A helical minibinder against a Pseudomonadota PIN domain-containing protein

The starting design was a 63-residue minibinder that laid its first two helices against a PIN domain-containing protein from Pseudomonadota. All structures and outcomes here come from computational prediction rather than measurement, and real binding may differ.

Target sequence: MADTRVVDTNVLIVASAADECSLFDEDATPVQEKQYRDKVLAWVHAFEKDVERRVVLDWDWHICTEYRKKLTEQDYGWLVMMRKHDHGQVEWVGIEVDDNGHALLPDELSAAISDLEDRKMVAAVLAARADGHDCTLVNACDTDWLDCAAALDKAQVDTEHLIEHEWLRPRWASKKARKRRA

Starting binder sequence: MEELSSAEYFDEMREFFKLAKKVAETKGMSKKERRALFSIVEAMFRGEHRERIRDLLESLLKQ

Predicted structure:
């Protein structure tokens, strides 16, 4: 049994935006507060150094394709994923996709996850668990994971929100207030 | 270790994983067999045995 993480791309983007050597503009993420970006960077740095924690990637390259689209070779988040691979710290899984390339999930999860691109992250968690591993979905700034939290809990998909109470939940509450006015 | 850019490195590994997937589908491999195949391919790629990976996968297709 390995200790594994599916890392939502937004974690790597926020960490890269905090890294002074990165090409990311600080405006590339909604996390405007330096202290919160730094907290995400610290987590990614600790993850990189922890040889016992593995990143989950799928062998059909759906997750890596998203990382490649959103990150450059000079971004710290990309470099961490390369180092995890180079050191044998990747847990490779299989995920099934539909004809449009969106990951297949049990019906209740599919119904709860409105962003089709988010489904591959949940599918990867389920695949890692089916292979007998502990797996946690890691998030920095995507409030959609709070929208579907009840369905994730029911499916026993563990989540870790790196800036949950100081940033994510206030942002989520603000979005819900705006939607009620609309 | 021959130094490709990190993007080139992952692109090359992706091509081997595509071939491994083709083998697994063609041979009707079980989930356990697919996991074993991908693990071997990944390990050989980290060990820089790229030409041997291709030979292995093509041999499996011909059986």

On the binder's first helix, F10, M13, R14 and F17 gathered around the target's loop residue W61. F10 also reached the target's W78, M82 and H85, and F17 its W59 and W92. From the second helix, F38 met the target's W59 and E42 met H85 and W92. Salt bridges joined binder D11 to target R68, binder K21 to target D60, and binder K31 and R35 to target D131. Each variant was compared with the template, meaning the best design up to that point.

Applied to the template, F10I was predicted to disfavor binding. The binder's F10 had rested among the target's W61, W78, M82 and H85, and with isoleucine the binder could not be placed reliably. A shorter, branched side chain probably cannot span this patch as a flat ring does. The edit was dropped.

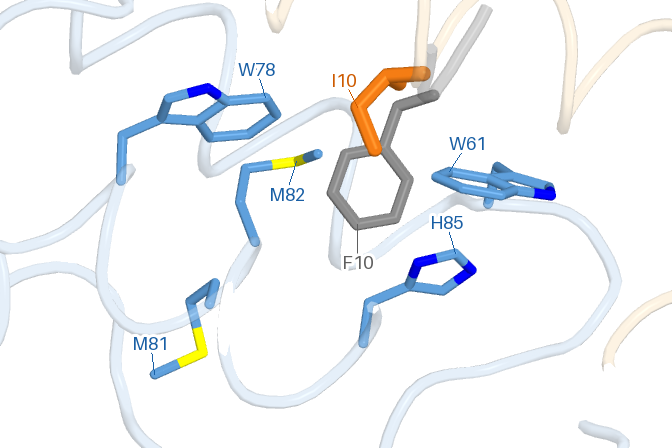
F10I is shown with the old side chain in gray, the new one in orange, and target residues W61, W78, M81, M82 and H85 in blue. These views use one predicted model apiece and draw its polar contacts as dashes; the text goes by what most predictions agree on, which may be fewer bonds.

The binder was altered by A7T, and its predicted grip loosened. A7, early in the first helix, had touched the target's loop residue E73 and hydrogen-bonded to it through the backbone. The variant's placement was uncertain, leaving no contacts to explain the loss, and alanine stayed.

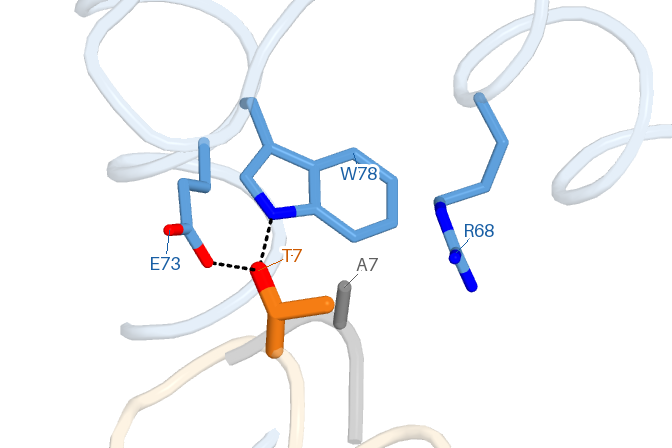
A7T is shown beside target R68, E73 and W78.

With R35Y, the binder was expected to bind more readily. R35, on the second helix, had formed salt bridges with the target's E91 and D131, whereas tyrosine lay against the target's W59 and G94. The binder's K31 also changed partners, from target D131 to E96. Contact between the ring and the target loops may have outweighed the lost charge pairs, which often contribute little when exposed to water. This variant became the template.

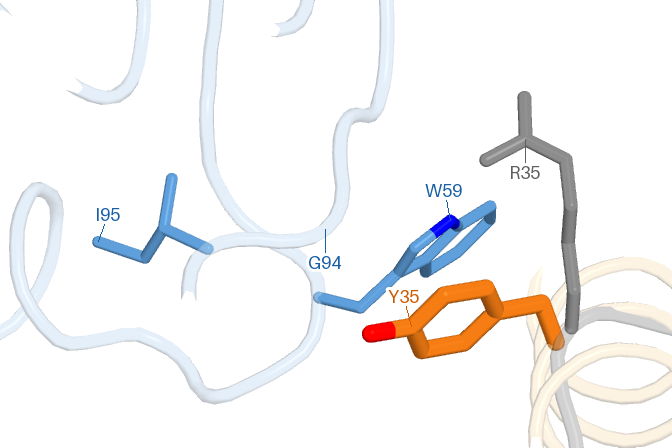
R35Y is shown near target W59, G94 and I95, with the old binder laid onto the new pose.

The complex bearing K31Y was predicted to be tighter than the template's. In place of lysine's salt bridge to target E96, the tyrosine nestled against the target's W59, G94 and D131 and hydrogen-bonded to D131 and the G94 backbone. The binder's R34 came to rest on W59 too, while its Y35 left G94. Glycine leaves the backbone accessible, which plausibly suits a ring that can lie close and offer a hydroxyl. The edit was carried forward.

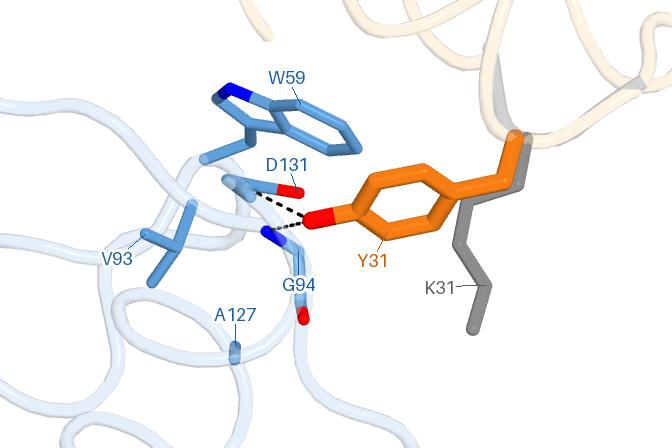
K31Y is shown with target W59, V93, G94, A127 and D131, the old binder laid onto the new pose.

When M13N and F45Y were introduced together, predicted binding was greatly weakened. The binder's M13 had sat among the target's W61, H85 and W92, and its F45 had leaned on H85. No dependable arrangement emerged for the variant. A short polar amide seems ill suited to lying among aromatic rings, but the added hydroxyl at 45 could also have contributed. Neither edit was kept.

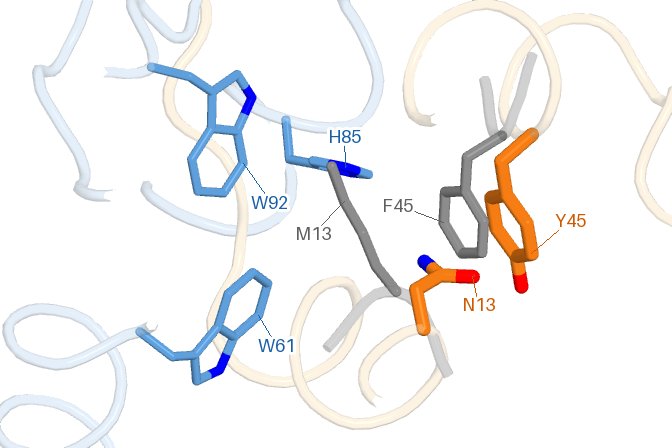
M13N and F45Y are shown with target W61, H85 and W92, the variant laid onto the earlier design's pose.

For D11V with R34E, the prediction was a large loss of affinity. The binder's D11 had paired with the target's R68, and its R34 had lain against W59. The variant's position on the target was unresolved. Valine cannot form the salt bridge, and glutamate brings negative charge toward a surface that already carries D60, E91 and D131. Either might have mattered, and both were discarded.

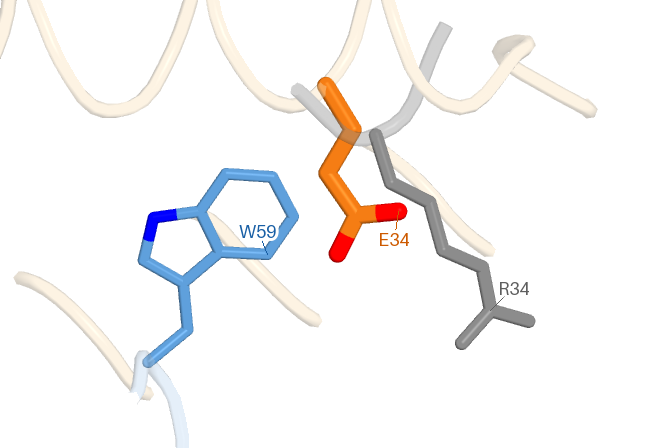
R34E is shown beside target W59.

M13A, applied alone, strongly disfavored binding in the prediction. Methionine had reached the target's W61, H85 and W92, and without it the binder found no convincing seat. Alanine favors helices, so the likelier cause is the empty space left among those rings. It also suggests that M13N could have sufficed for the earlier loss. The template was unchanged.

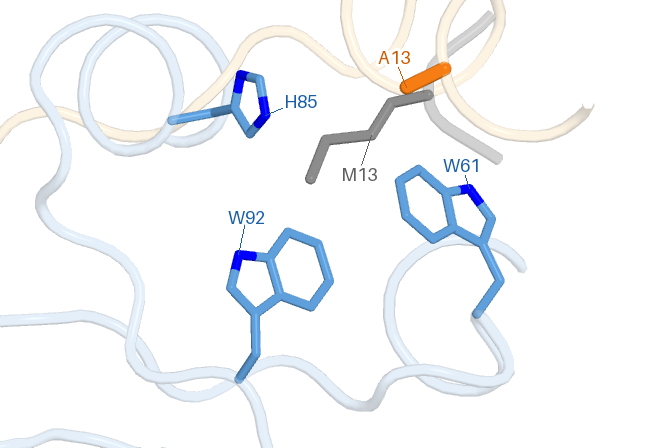
M13A is shown with target W61, H85 and W92, the variant laid onto the earlier design's pose.

The binder was next altered by F10K, which loosened its computed grip sharply. In this template F10 touched the target's W61, W78, M81, M82 and H85, and the lysine variant could not be located with any certainty. Burying a charge in such a greasy hollow is costly. Taken with F10I, this suggests the site wants the breadth of a ring as well as nonpolar character. Phenylalanine was retained.

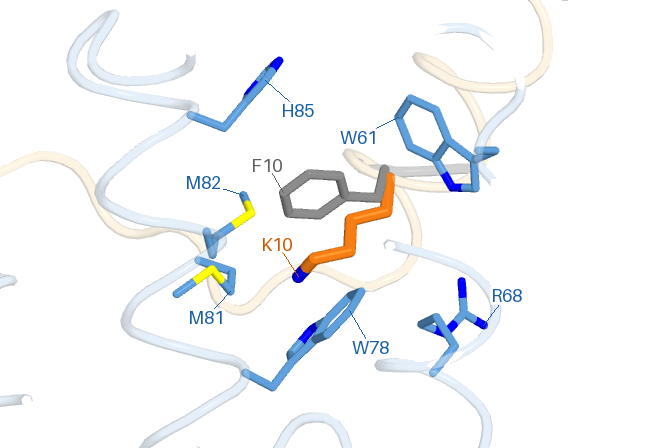
F10K is shown with target W61, R68, W78, M81, M82 and H85, the variant laid onto the earlier design's pose.

Carrying A7S and F45L, the binder was expected to bind far less readily. Its A7 had only grazed the target's R68, E73 and W78, while its F45 had rested on H85. The variant gave no trustworthy complex. Both losing pairs that changed F45 hint that its ring matters, but neither isolated that edit, and serine may have weakened the first helix. Both edits were set aside.

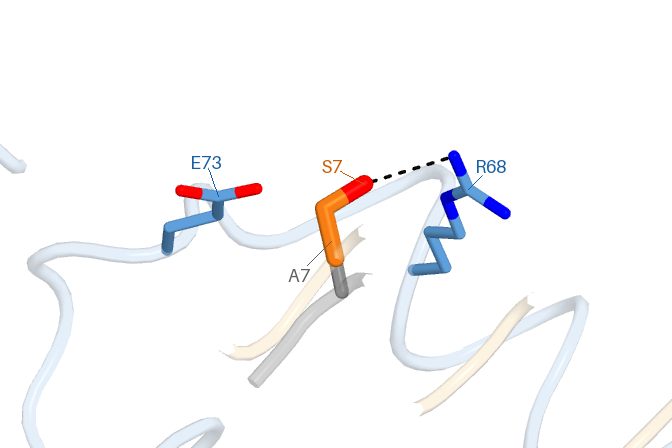
A7S is shown beside target R68 and E73.

The complex with Y35L and R46Q was predicted to be much looser than the template's. The binder's Y35 had by then settled against the target's W59 and D131 with a hydrogen bond to E91, and its R46 had touched the loop residue G88. How the variant would sit was unclear. Leucine offers nothing polar to the acidic residues, and glutamine shortens and neutralizes position 46, but their effects could not be separated. The template stood.

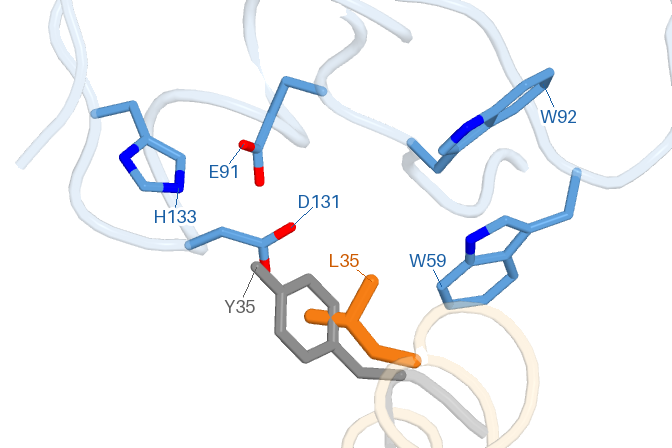
Y35L is shown with target W59, E91, W92, D131 and H133, the variant laid onto the earlier design's pose.

When R14L and R46Y were introduced, modelled binding was again much weakened. The binder's R14 had lain along the target's W61 and its R46 against G88, and no reliable pose remained. Arginine can stack its flat, charged end on tryptophan, which leucine cannot imitate. R46 had also now been replaced in two losing pairs, though never alone. Neither edit went forward.

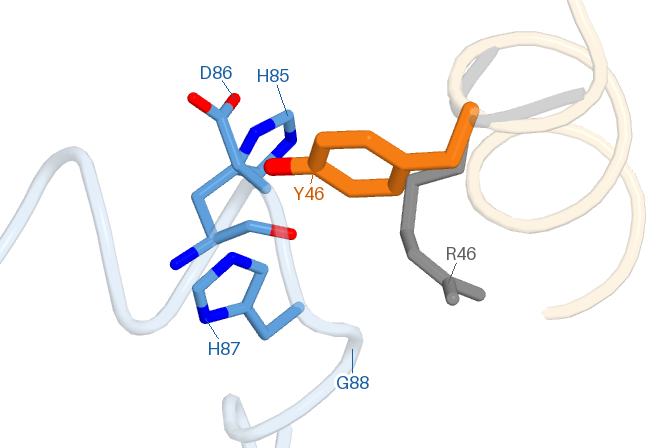
R46Y is shown with target H85, D86, H87 and G88, the variant laid onto the earlier design's pose.

For A7N, the prediction was essentially no change in affinity. Where the binder's alanine had brushed the target's R68, E73 and W78, asparagine rested against E73. Position 7 could evidently hold something larger and polar, so size alone does not explain the earlier A7T result. The template kept alanine.

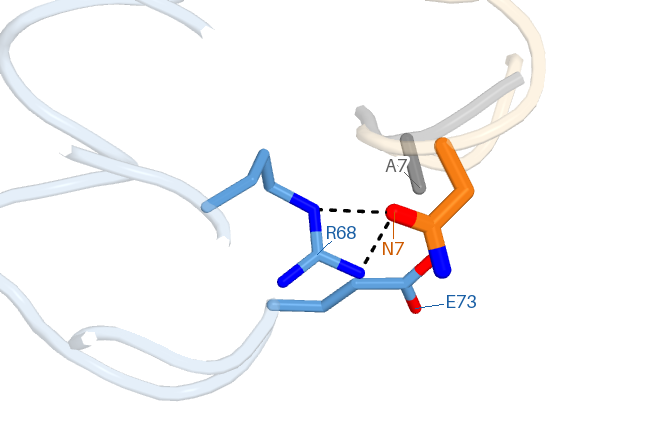
A7N is shown beside target R68 and E73.

Applied to the template, E42S was predicted to favor binding. The binder's glutamate had pressed against W92, on a target strand, and serine kept that contact while adding a hydrogen bond to it. A small hydroxyl probably fits beside the indole without the cost of shielding a charge from water. The gain came although binder F10 and F45 lost touch with target H85 and the salt bridge from D11 to target R68 opened. This variant became the template.

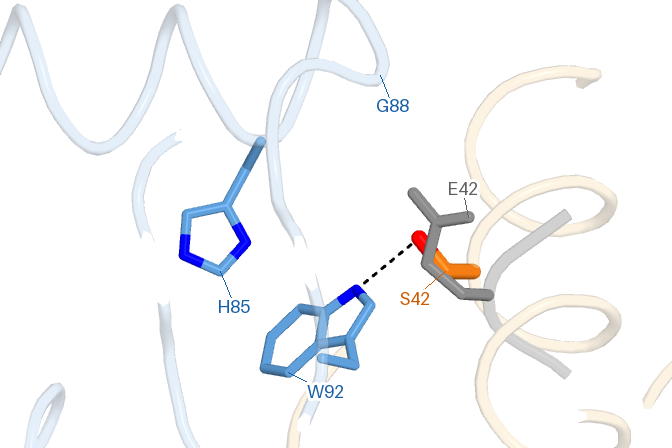
E42S is shown with target H85, G88 and W92.

The binder was then altered by S42I, and its predicted grip loosened greatly. Isoleucine still touched the target's W92 but could not hydrogen-bond to it. Farther away, binder Y31 lost its bond to the target's G94 backbone, Y35 its bond to E91, and S6 its contact with W78. The branched side chain may have wedged the binder slightly off the surface. Serine stayed.

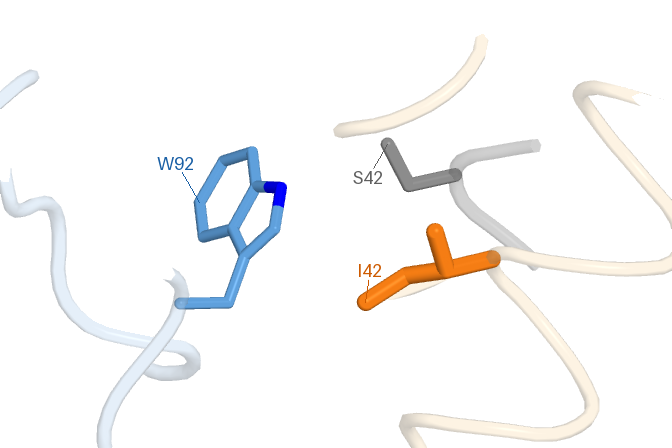
S42I is shown beside target W92.

With R14H and Y35K, the binder was expected to bind more readily. H14 kept arginine's contact with the target's W61 and added a hydrogen bond to it. K35, like tyrosine, lay against the target's W59 and D131, but exchanged hydrogen bonds to E91 and H133 for salt bridges to E91 and D131 and a bond to the W92 backbone. Binder D11 regained target R68, while Y31 let go of D131. Lysine seems to combine packing with the charge pairing that R35 had offered, although the credit cannot be divided between the edits. Both were carried forward.

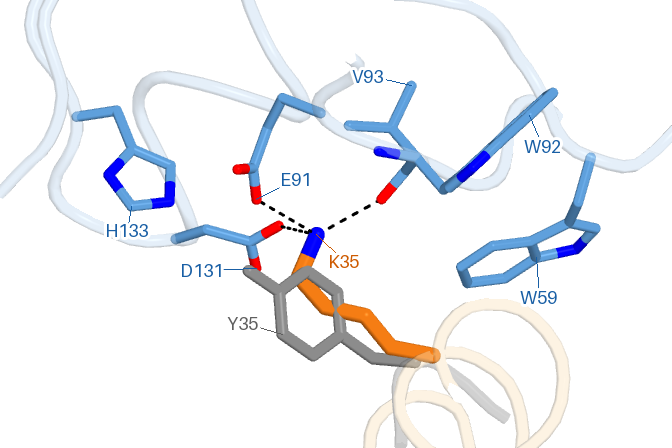
Y35K is shown with target W59, E91, W92, V93, D131 and H133.

The complex bearing A7T and R50E was predicted to be about as tight as the template's. T7 kept alanine's contact with the target's E73 and added side-chain and backbone hydrogen bonds. Position 50, on the binder's third helix, had no lasting contact with the target either way. The extra bonds brought no net benefit, yet the earlier A7T loss did not recur, perhaps because of the changed template or the accompanying edit. Neither was adopted.

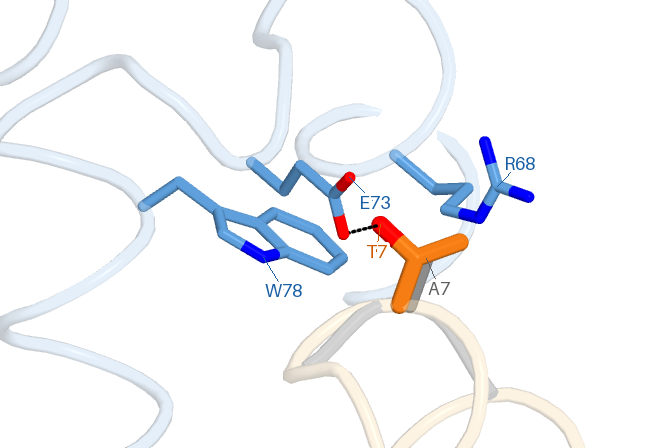
A7T is shown with target R68, E73 and W78.

When M13L and A36R were introduced, predicted binding improved. The binder's M13 had been touching the target's W61 and W92, and leucine reached H85 as well. Binder Y9 gained a hydrogen bond to H85, although E8 drew near the like-charged target E73. Position 36 made no sustained target contact before or after. Leucine plausibly supplies the nonpolar bulk that alanine and asparagine lacked, but an indirect effect of R36 cannot be excluded. Both edits were kept.

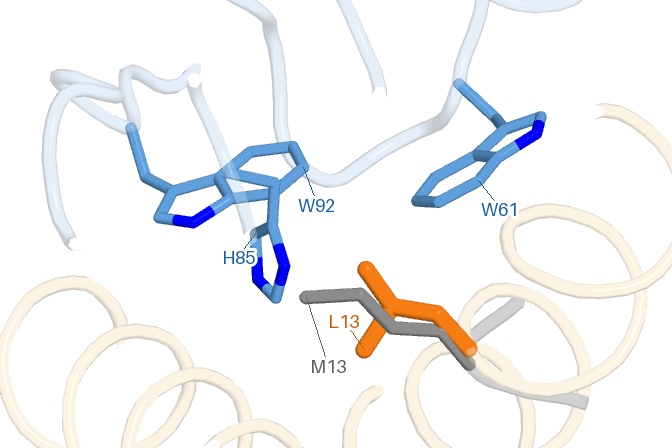
M13L is shown with target W61, H85 and W92.

That variant was the best overall, with a confidently modelled interface and far better predicted binding than the start. It carried M13L, R14H, K31Y, R35K (by way of tyrosine), A36R and E42S.

Final binder sequence: MEELSSAEYFDELHEFFKLAKKVAETKGMSYKERKRLFSIVSAMFRGEHRERIRDLLESLLKQ

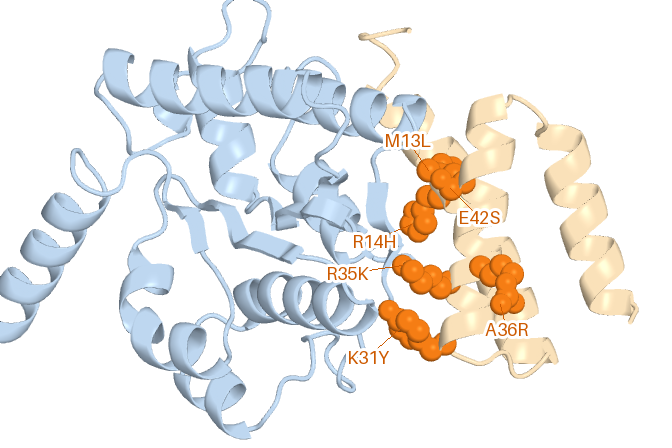
The final complex is shown with the target in pale blue, the binder in pale orange, and side chains that differ from the start as orange spheres.

Against this target, the predictions favor covering the aromatic surface formed by W59, W61, W78, H85 and W92. On the binder's first helix, that means phenylalanine at 10, leucine or methionine at 13, and a flat polar group such as histidine at 14. On the second, they favor tyrosine at 31 against the target's G94, a side chain at 35 that both packs on W59 and bonds to E91, as lysine did, and a small serine at 42 beside W92. Binder F17, K21 and F38 contacted the target in both the starting and final designs but were never varied.

The predictions argue against isoleucine or lysine at binder position 10, a small residue at 13, and branched nonpolar bulk at 42. They give weaker grounds for preserving D11, R34, F45 and R46, which were changed only in losing pairs, and no substitution at 7 brought a predicted gain.